An arginine sits on a strand in the middle of this site, with two more arginines nearby and a loop of mostly uncharged residues alongside. The target is an HDOD domain-containing protein from bacterial candidate phyla, and the binder is a nanobody. Every structure and outcome described here comes from computation, and none has been measured.

Target sequence: MNKQEMKFWARMFENTPNMPPELMQGWIDNPKALKKILSGLVPTETHLTSLTSLSVASNIANPYDFFKTSEGLSTSLGFDLNLLSQATRGRVLLKTIIGYADLVQVASDAEVGSELPEDYVFEDVDTYLAHLATLIRGQLDGKSGVLLNNANANIFYVRVNGEVFVVSIRWSIRENMWQCRMSHLNTGVWGVGNRVFSATAA

Starting nanobody: EVQLVESGGGLVQPGGSLRLSCAASGGTLSDGEIGWFRQAPGKEREFVAAINLDSGGTAYADSVKGRFTISADNSKNTAYLQMNSLKPEDTAVYYCAKESFGRFSDWGQGTLVTVSS

Modelled complex:
Amino acid sequence: MNKQEMKFWARMFENTPNMPPELMQGWIDNPKALKKILSGLVPTETHLTSLTSLSVASNIANPYDFFKTSEGLSTSLGFDLNLLSQATRGRVLLKTIIGYADLVQVASDAEVGSELPEDYVFEDVDTYLAHLATLIRGQLDGKSGVLLNNANANIFYVRVNGEVFVVSIRWSIRENMWQCRMSHLNTGVWGVGNRVFSATAA
Amino acid sequence: EVQLVESGGGLVQPGGSLRLSCAASGGTLSDGEIGWFRQAPGKEREFVAAINLDSGGTAYADSVKGRFTISADNSKNTAYLQMNSLKPEDTAVYYCAKESFGRFSDWGQGTLVTVSS
Repeated sequence: MNKQEMKFWARMFENTPNMPPELMQGWIDNPKALKKILSGLVPTETHLTSLTSLSVASNIANPYDFFKTSEGLSTSLGFDLNLLSQATRGRVLLKTIIGYADLVQVASDAEVGSELPEDYVFEDVDTYLAHLATLIRGQLDGKSGVLLNNANANIFYVRVNGEVFVVSIRWSIRENMWQCRMSHLNTGVWGVGNRVFSATAA
Repeated sequence: EVQLVESGGGLVQPGGSLRLSCAASGGTLSDGEIGWFRQAPGKEREFVAAINLDSGGTAYADSVKGRFTISADNSKNTAYLQMNSLKPEDTAVYYCAKESFGRFSDWGQGTLVTVSS
């Protein structure tokens, strides 16, 4: 430990508040909670804007058919085989509140996840597909809306069979259509200006 | 999947210049972005510059703005990073990367730039 580190710990000892023995023991017994509090001493880079809440009311007669047959929409092989293969062919009717934020710095999936609400992953495939279909249907022909239409990505984290995948949606100006792609976590870094969605708003 | 090969790295004096190249194969540089990133020893990889291949729009890290210029030549399937007024703190392995669907996921092997007296 160098001299600067020794001075730091001396100041920490001097400024630790007096606490009842029961509370002190609580911190000793729960080192992860203590680590979380102490992490507040290190400034966190902000990669995302503040989260915006969005209410999505979905009434989709057949999510599978929506993604397979809609004009102005294409899906990748990975999306079809891993996500759409699990879609219901019956009506999905539900309303939830989700969130979204925009990237203001280059970020990994881990950095994005650390700045989103704890339950940011979409855990139910049918709910996710119904909400995505609702958003796309509201922006057919690439008009403005919650989904970015400027060739930047709209990013979702979705759990399928216990594993979290990335689902990326973009409007292709050249092809004049929405494109849906599925990929694995941690295969690269996200550029500035992309939009990230969260299954929960807070 | 696009394969990327960087070239043009080397040893240069402070205040000097280098031009890095990123040659693509297995696909064309026709859409999305090409970015340059760098990693100094013991540090995390950081963003340097990007160019949007559709619009020609560029972005730069604050630490290189005004000194570095990114460009692309679609006829040669190559992107470039012109680095001027180089400083010792610019010493790093420089990587180019291709962006698709918002993510830089196709990376080159890197080329070493050393700025030293």

Numbering is sequential along each chain and follows no antibody scheme. Initially, the binder's CDR3 lays F101 against target S168, R170, Q179 and R181, while its G102 and F104 pair backbones with target G191 and V189. In CDR1, D31 forms a salt bridge with target R174. Each variant is built on the best design so far, called the template.

What does S100T+R103L do in CDR3? It ranks about the same, so the template stays. Binder position 100 gives up its hydrogen bond to target R181. Leucine at 103 loses the arginine's hydrogen bonds but still rests against target G188, V189 and W190, which may be enough here.

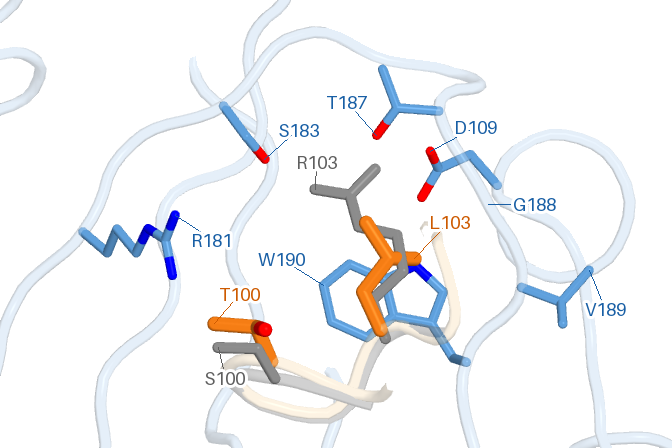
S100T+R103L is shown with target R181, V189 and W190, with old side chains gray, new ones orange and target residues blue. Throughout, dashed lines are the polar contacts of just the one model drawn; a bond that most other predictions lack is treated as absent in the text.

How about S30I+E33F+F104Y? Computed binding goes up, and this becomes the template. In CDR1, where neither old residue had a steady contact, I30 lies against target R174 and bonds to it through the backbone, while F33 grazes target A151 and N152. Binder Y104 keeps the backbone pairing with target V189. Binder D31 gains a salt bridge to target R170, though R103 loses its bond to target S183. No single replacement can be given the credit.

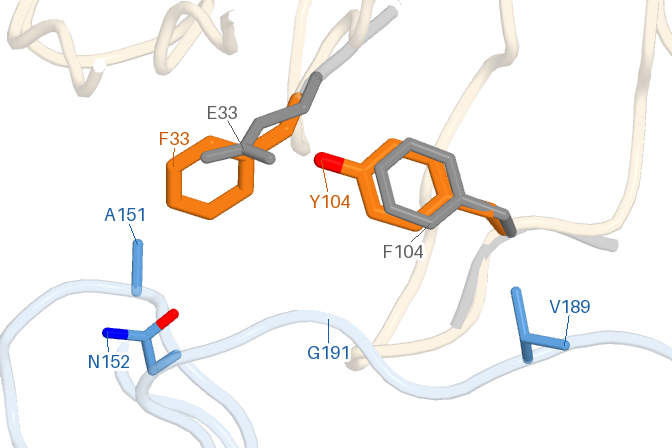
E33F+F104Y is shown with target A151, N152, V189 and G191.

Does D54E+S105I change the ranking? Not appreciably, and neither replacement is kept. In CDR2, the longer E54 turns a glancing contact into hydrogen bonds with the backbone of target I173 and R174, while I105 stays at the fringe. Binder D31 gains a salt bridge to target R174, but R103 loses packing against target G188 and V189, so the changes may cancel.

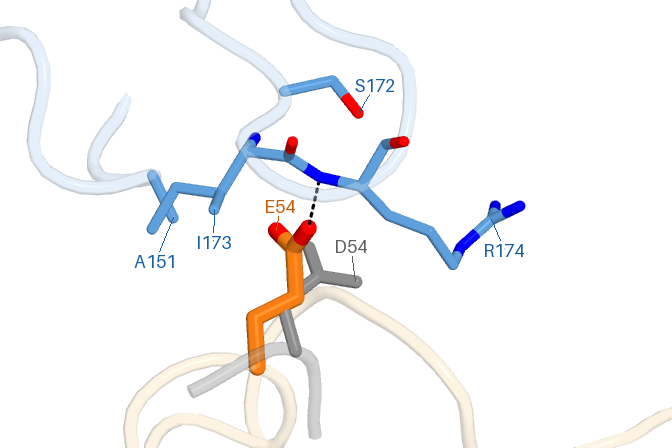
D54E appears beside target S172, I173 and R174.

Where does F33N+D54Q+G102D land? Far below the template, with no reliable binding arrangement predicted. Binder F33 and D54 had only marginal contacts, whereas G102 bonded through its backbone to target G191 and N194. A charged side chain plausibly does not fit there, although the variant does not isolate it.

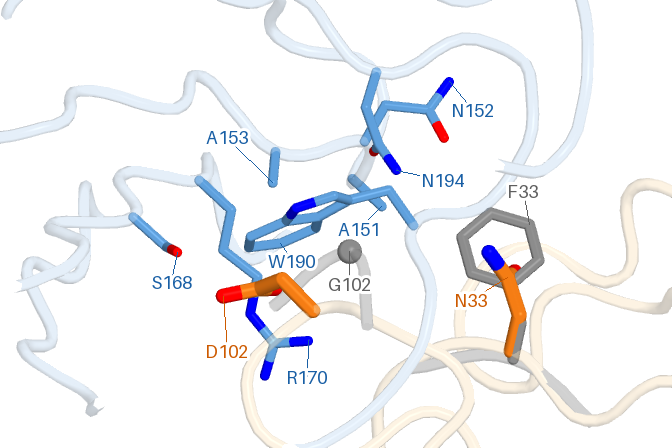
F33N+G102D is laid onto the earlier design's pose, near target N152, W190 and N194.

What follows from I30D+F101D+R103L? It ranks far worse, and the binder cannot be placed with confidence. The replacements remove the isoleucine against target R174, the ring against the target's strands, and an arginine that in this template forms a salt bridge with target D109. Any of these losses could contribute.

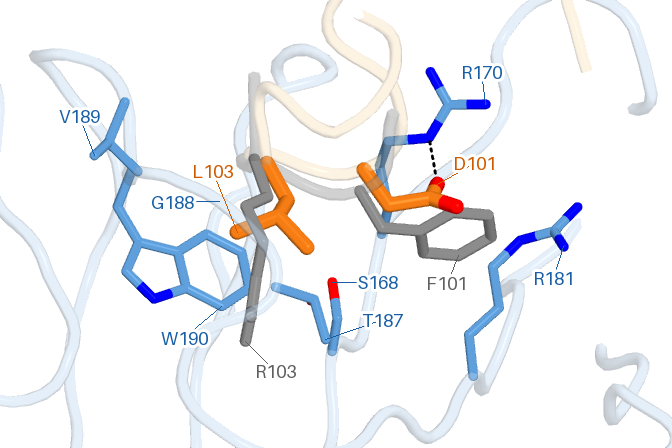
F101D+R103L is drawn with target R170, R181, V189 and W190.

And D54E+S55T, both in CDR2? The modelled interaction gets stronger, and both replacements are carried forward. E54 again reaches the backbone of target I173 and R174, now adding a salt bridge to R170. Binder D31 gains packing on target R170 and a salt bridge to R174. T55, like the serine before it, only brushes target I173. Better charge pairing is a likely explanation, but D54E brought no gain alongside S105I, so the result belongs to the pair.

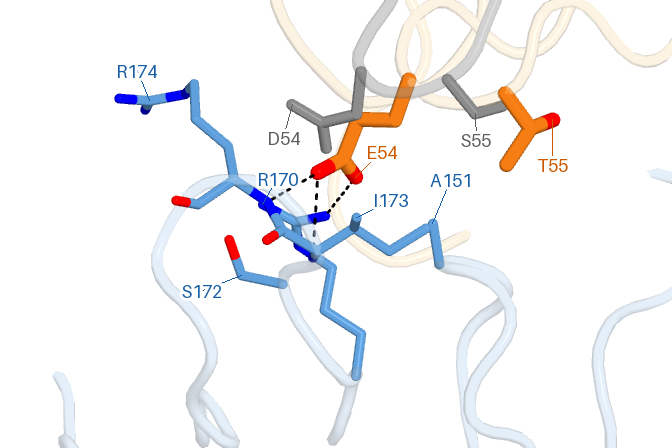
D54E+S55T is shown near target R170, I173 and R174.

How does CDR3 respond to S100G+F101L+Y104W? Computed binding drops steeply, leaving no dependable pose. Glycine removes the hydroxyl at a position that bonded to target R181, leucine replaces the flat ring on the strands, and tryptophan adds bulk beside target V189 and G191. A poorer fit is plausible, but there are no trustworthy new contacts to confirm it.

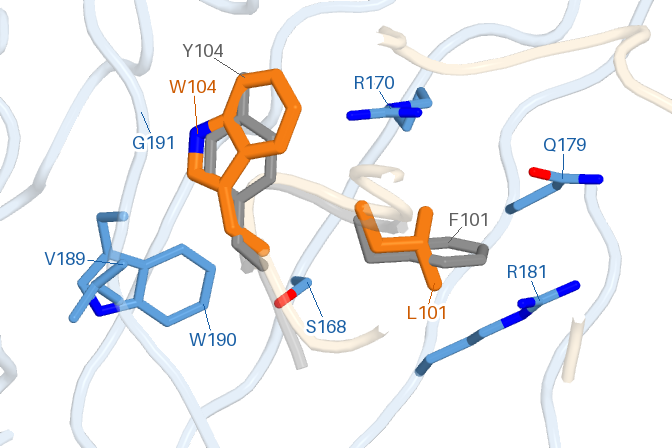
F101L+Y104W appears with target S168, R170, R181 and V189.

What happens with D31L+R103T? It scores far below the template and yields no convincing complex. Binder D31 had paired with target R170 and R174, and binder R103 with target D109. Neutral side chains cannot form those salt bridges, so two separate anchors are probably lost together.

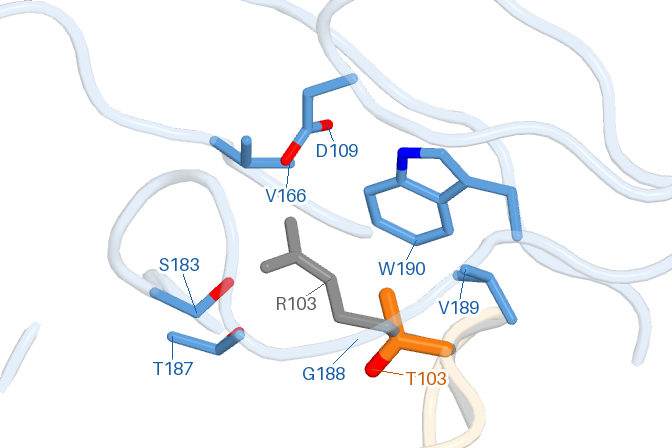
R103T is laid onto the earlier design's pose, beside target D109, T187 and W190.

Would G57S+S100D make a difference? It ranks level with the template, which stands. Position 57 in CDR2 has no steady contact either way. Binder D100 trades a hydrogen bond for salt bridges to target R170 and R181, but binder E54 loses its own bridge to R170, and D31 and Y104 lose some packing. The acids may be competing for one partner.

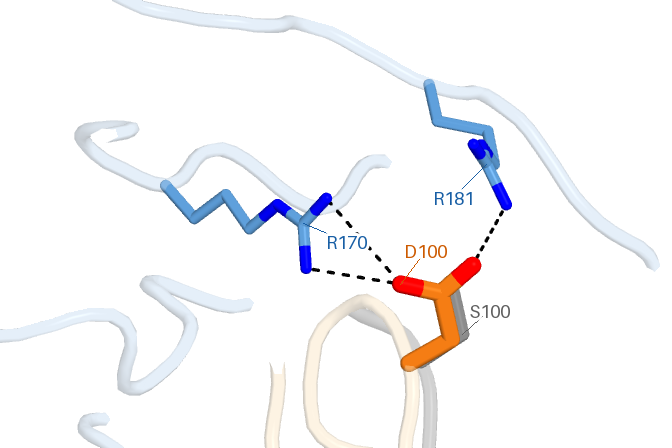
S100D is shown with target R170 and R181.

How does E54L+E99Y fare? The modelled interaction gets much weaker. L54 holds none of the glutamate's contacts with target R170, I173 and R174, and Y99 in CDR3 only skims the surface, as E99 did. Binder I30 and D31 also lose contacts with target R174, suggesting that CDR1 and CDR2 support each other there.

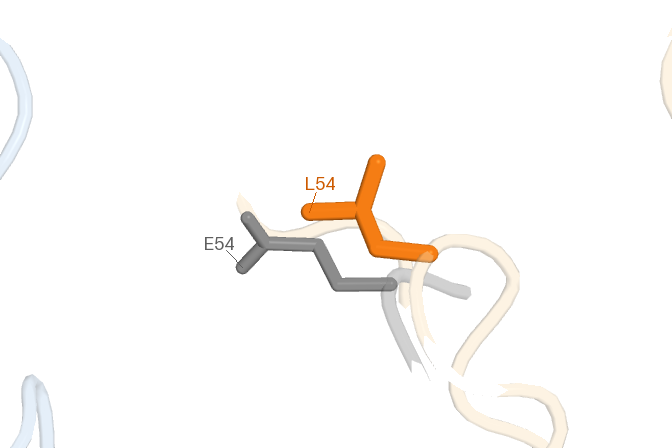
E54L is shown with the old binder laid onto the new pose and no target residue close enough to draw.

What of N52Y+F101V? It ranks far worse. In CDR2, Y52 exchanges a hydrogen bond to the backbone of target N150 for packing on A151. The smaller V101 no longer reaches target Q179 and loses the backbone bond to S168. Target R170 gains a salt bridge from binder E99 but loses the one from D31. The new contacts apparently do not repay the losses.

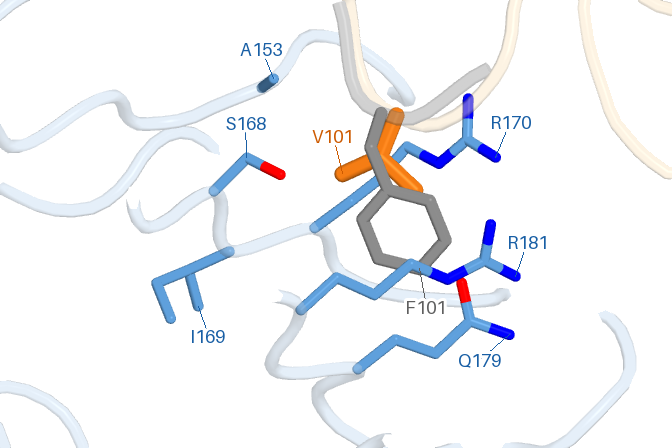
F101V is drawn among target S168, R170, Q179 and R181.

Which way does I30D+T55G move computed binding? Down. D30 makes a backbone hydrogen bond to target R174, but no salt bridge, and the isoleucine's packing is gone. G55 loses a faint contact with target I173, while neighboring E54 loses its bonds to target R170 and I173. Simply putting an acid near an arginine seems insufficient.

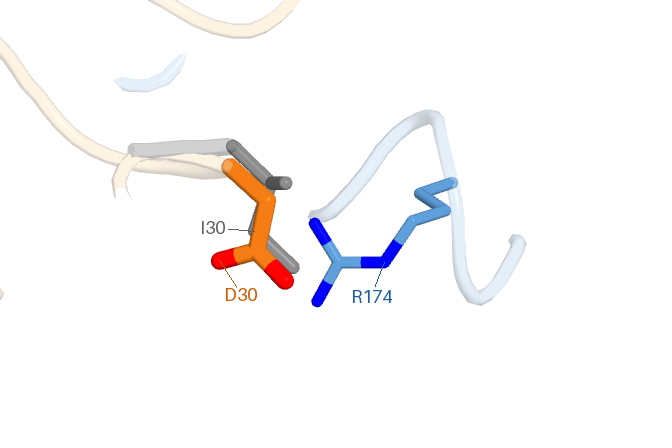
I30D appears beside target R174.

Where does D31E+S100D+S105I rank? Below the template. Binder E31 pairs with target R170 alone, where aspartate also engaged R174. D100 forms a salt bridge with target R181, and I105 remains peripheral. Those two replacements each appeared in variants that changed little, so suspicion falls on the extra length at position 31.

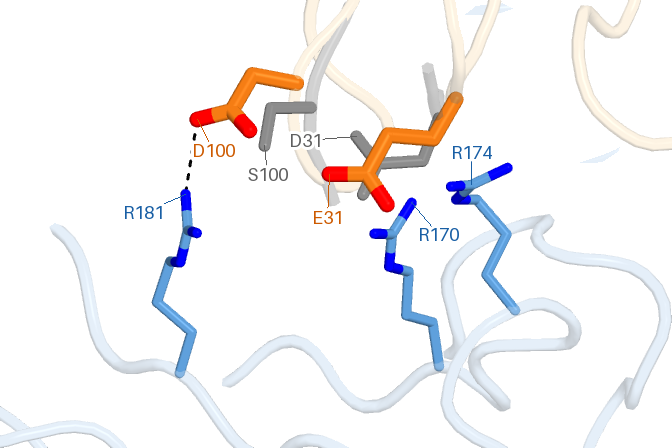
D31E+S100D is shown with target R170, R174 and R181.

What does F101T+R103L bring? A large fall in computed binding. T101 hydrogen-bonds to target R181 but loses the ring's packing against it and Q179. L103 still lies along target T187 through W190, without the hydrogen bonds or the salt bridge to D109. The earlier tolerance of R103L points toward F101T, although the starting design had no D109 bridge to lose.

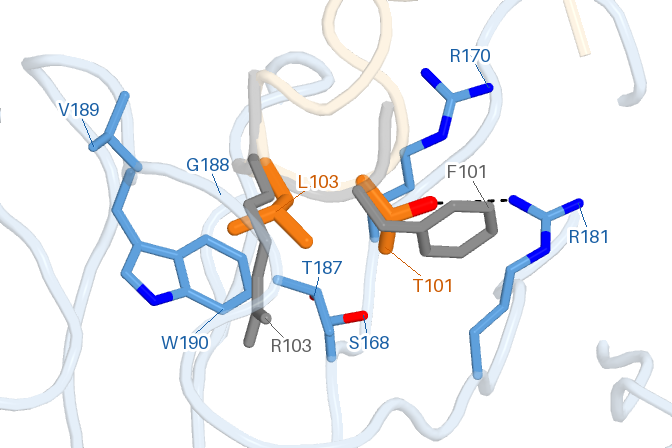
F101T+R103L appears with target S168, R170, R181 and W190.

How does N52M+R103Y+Y104I compare? It scores far below the template, and no pose is credible. Binder N52 had bonded to the backbone of target N150, R103 had paired with target D109, and Y104 had rested on target V189 and G191. The new side chains probably suit these partners less well, but their effects cannot be separated.

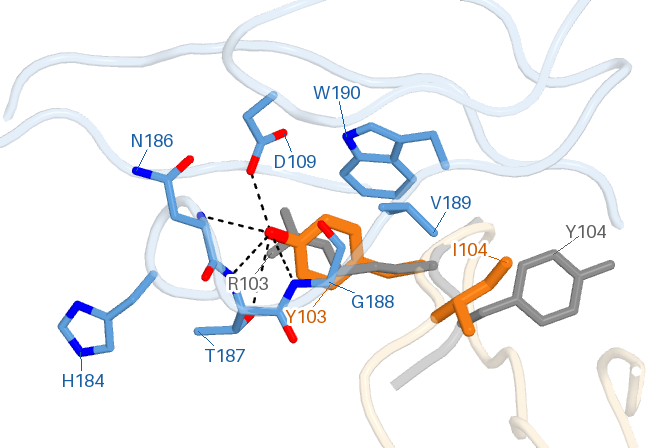
R103Y+Y104I is drawn with target D109, H184, V189 and W190.

The best design overall carries S30I+E33F+D54E+S55T+F104Y. It ranks far better than the start, and its interface is predicted with moderate confidence.

Final nanobody: EVQLVESGGGLVQPGGSLRLSCAASGGTLIDGFIGWFRQAPGKEREFVAAINLETGGTAYADSVKGRFTISADNSKNTAYLQMNSLKPEDTAVYYCAKESFGRYSDWGQGTLVTVSS

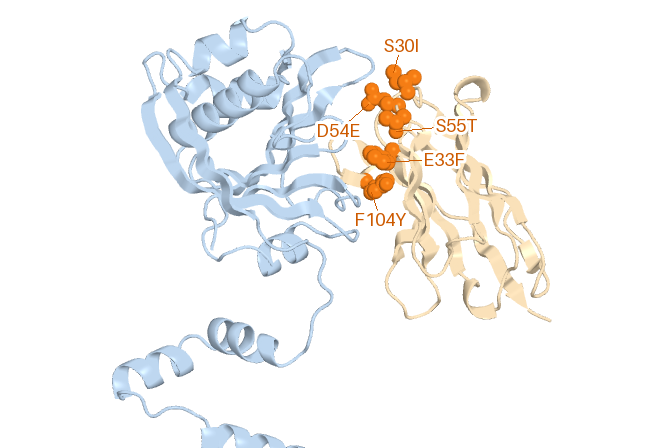
The whole final complex shows the target in pale blue and the binder in pale orange, with side chains that differ from the start as orange spheres.

So what does this target want from a binder? The predictions favor acids placed to reach target R170 and R174, namely aspartate at binder position 31 and glutamate at 54, the latter together with T55. Around them, they favor a hydrophobic I30 against target R174 and a polar N52 by the backbone of target N150. In CDR3, they favor phenylalanine at 101 across the strands, glycine at 102, arginine at 103 toward target D109, and Y104 pairing backbones with target V189. Framework F37 and F47 cover target V106, and W107 covers target V189, though no variant tests these.

The predictions disfavor variants that shrink F101, add a side chain at 102, or make positions 31 or 54 hydrophobic, with the caveat that each such replacement came with others. Extra acids at 30 or 100 bring no predicted gain, so where a negative charge sits appears to matter more than how many the binder carries.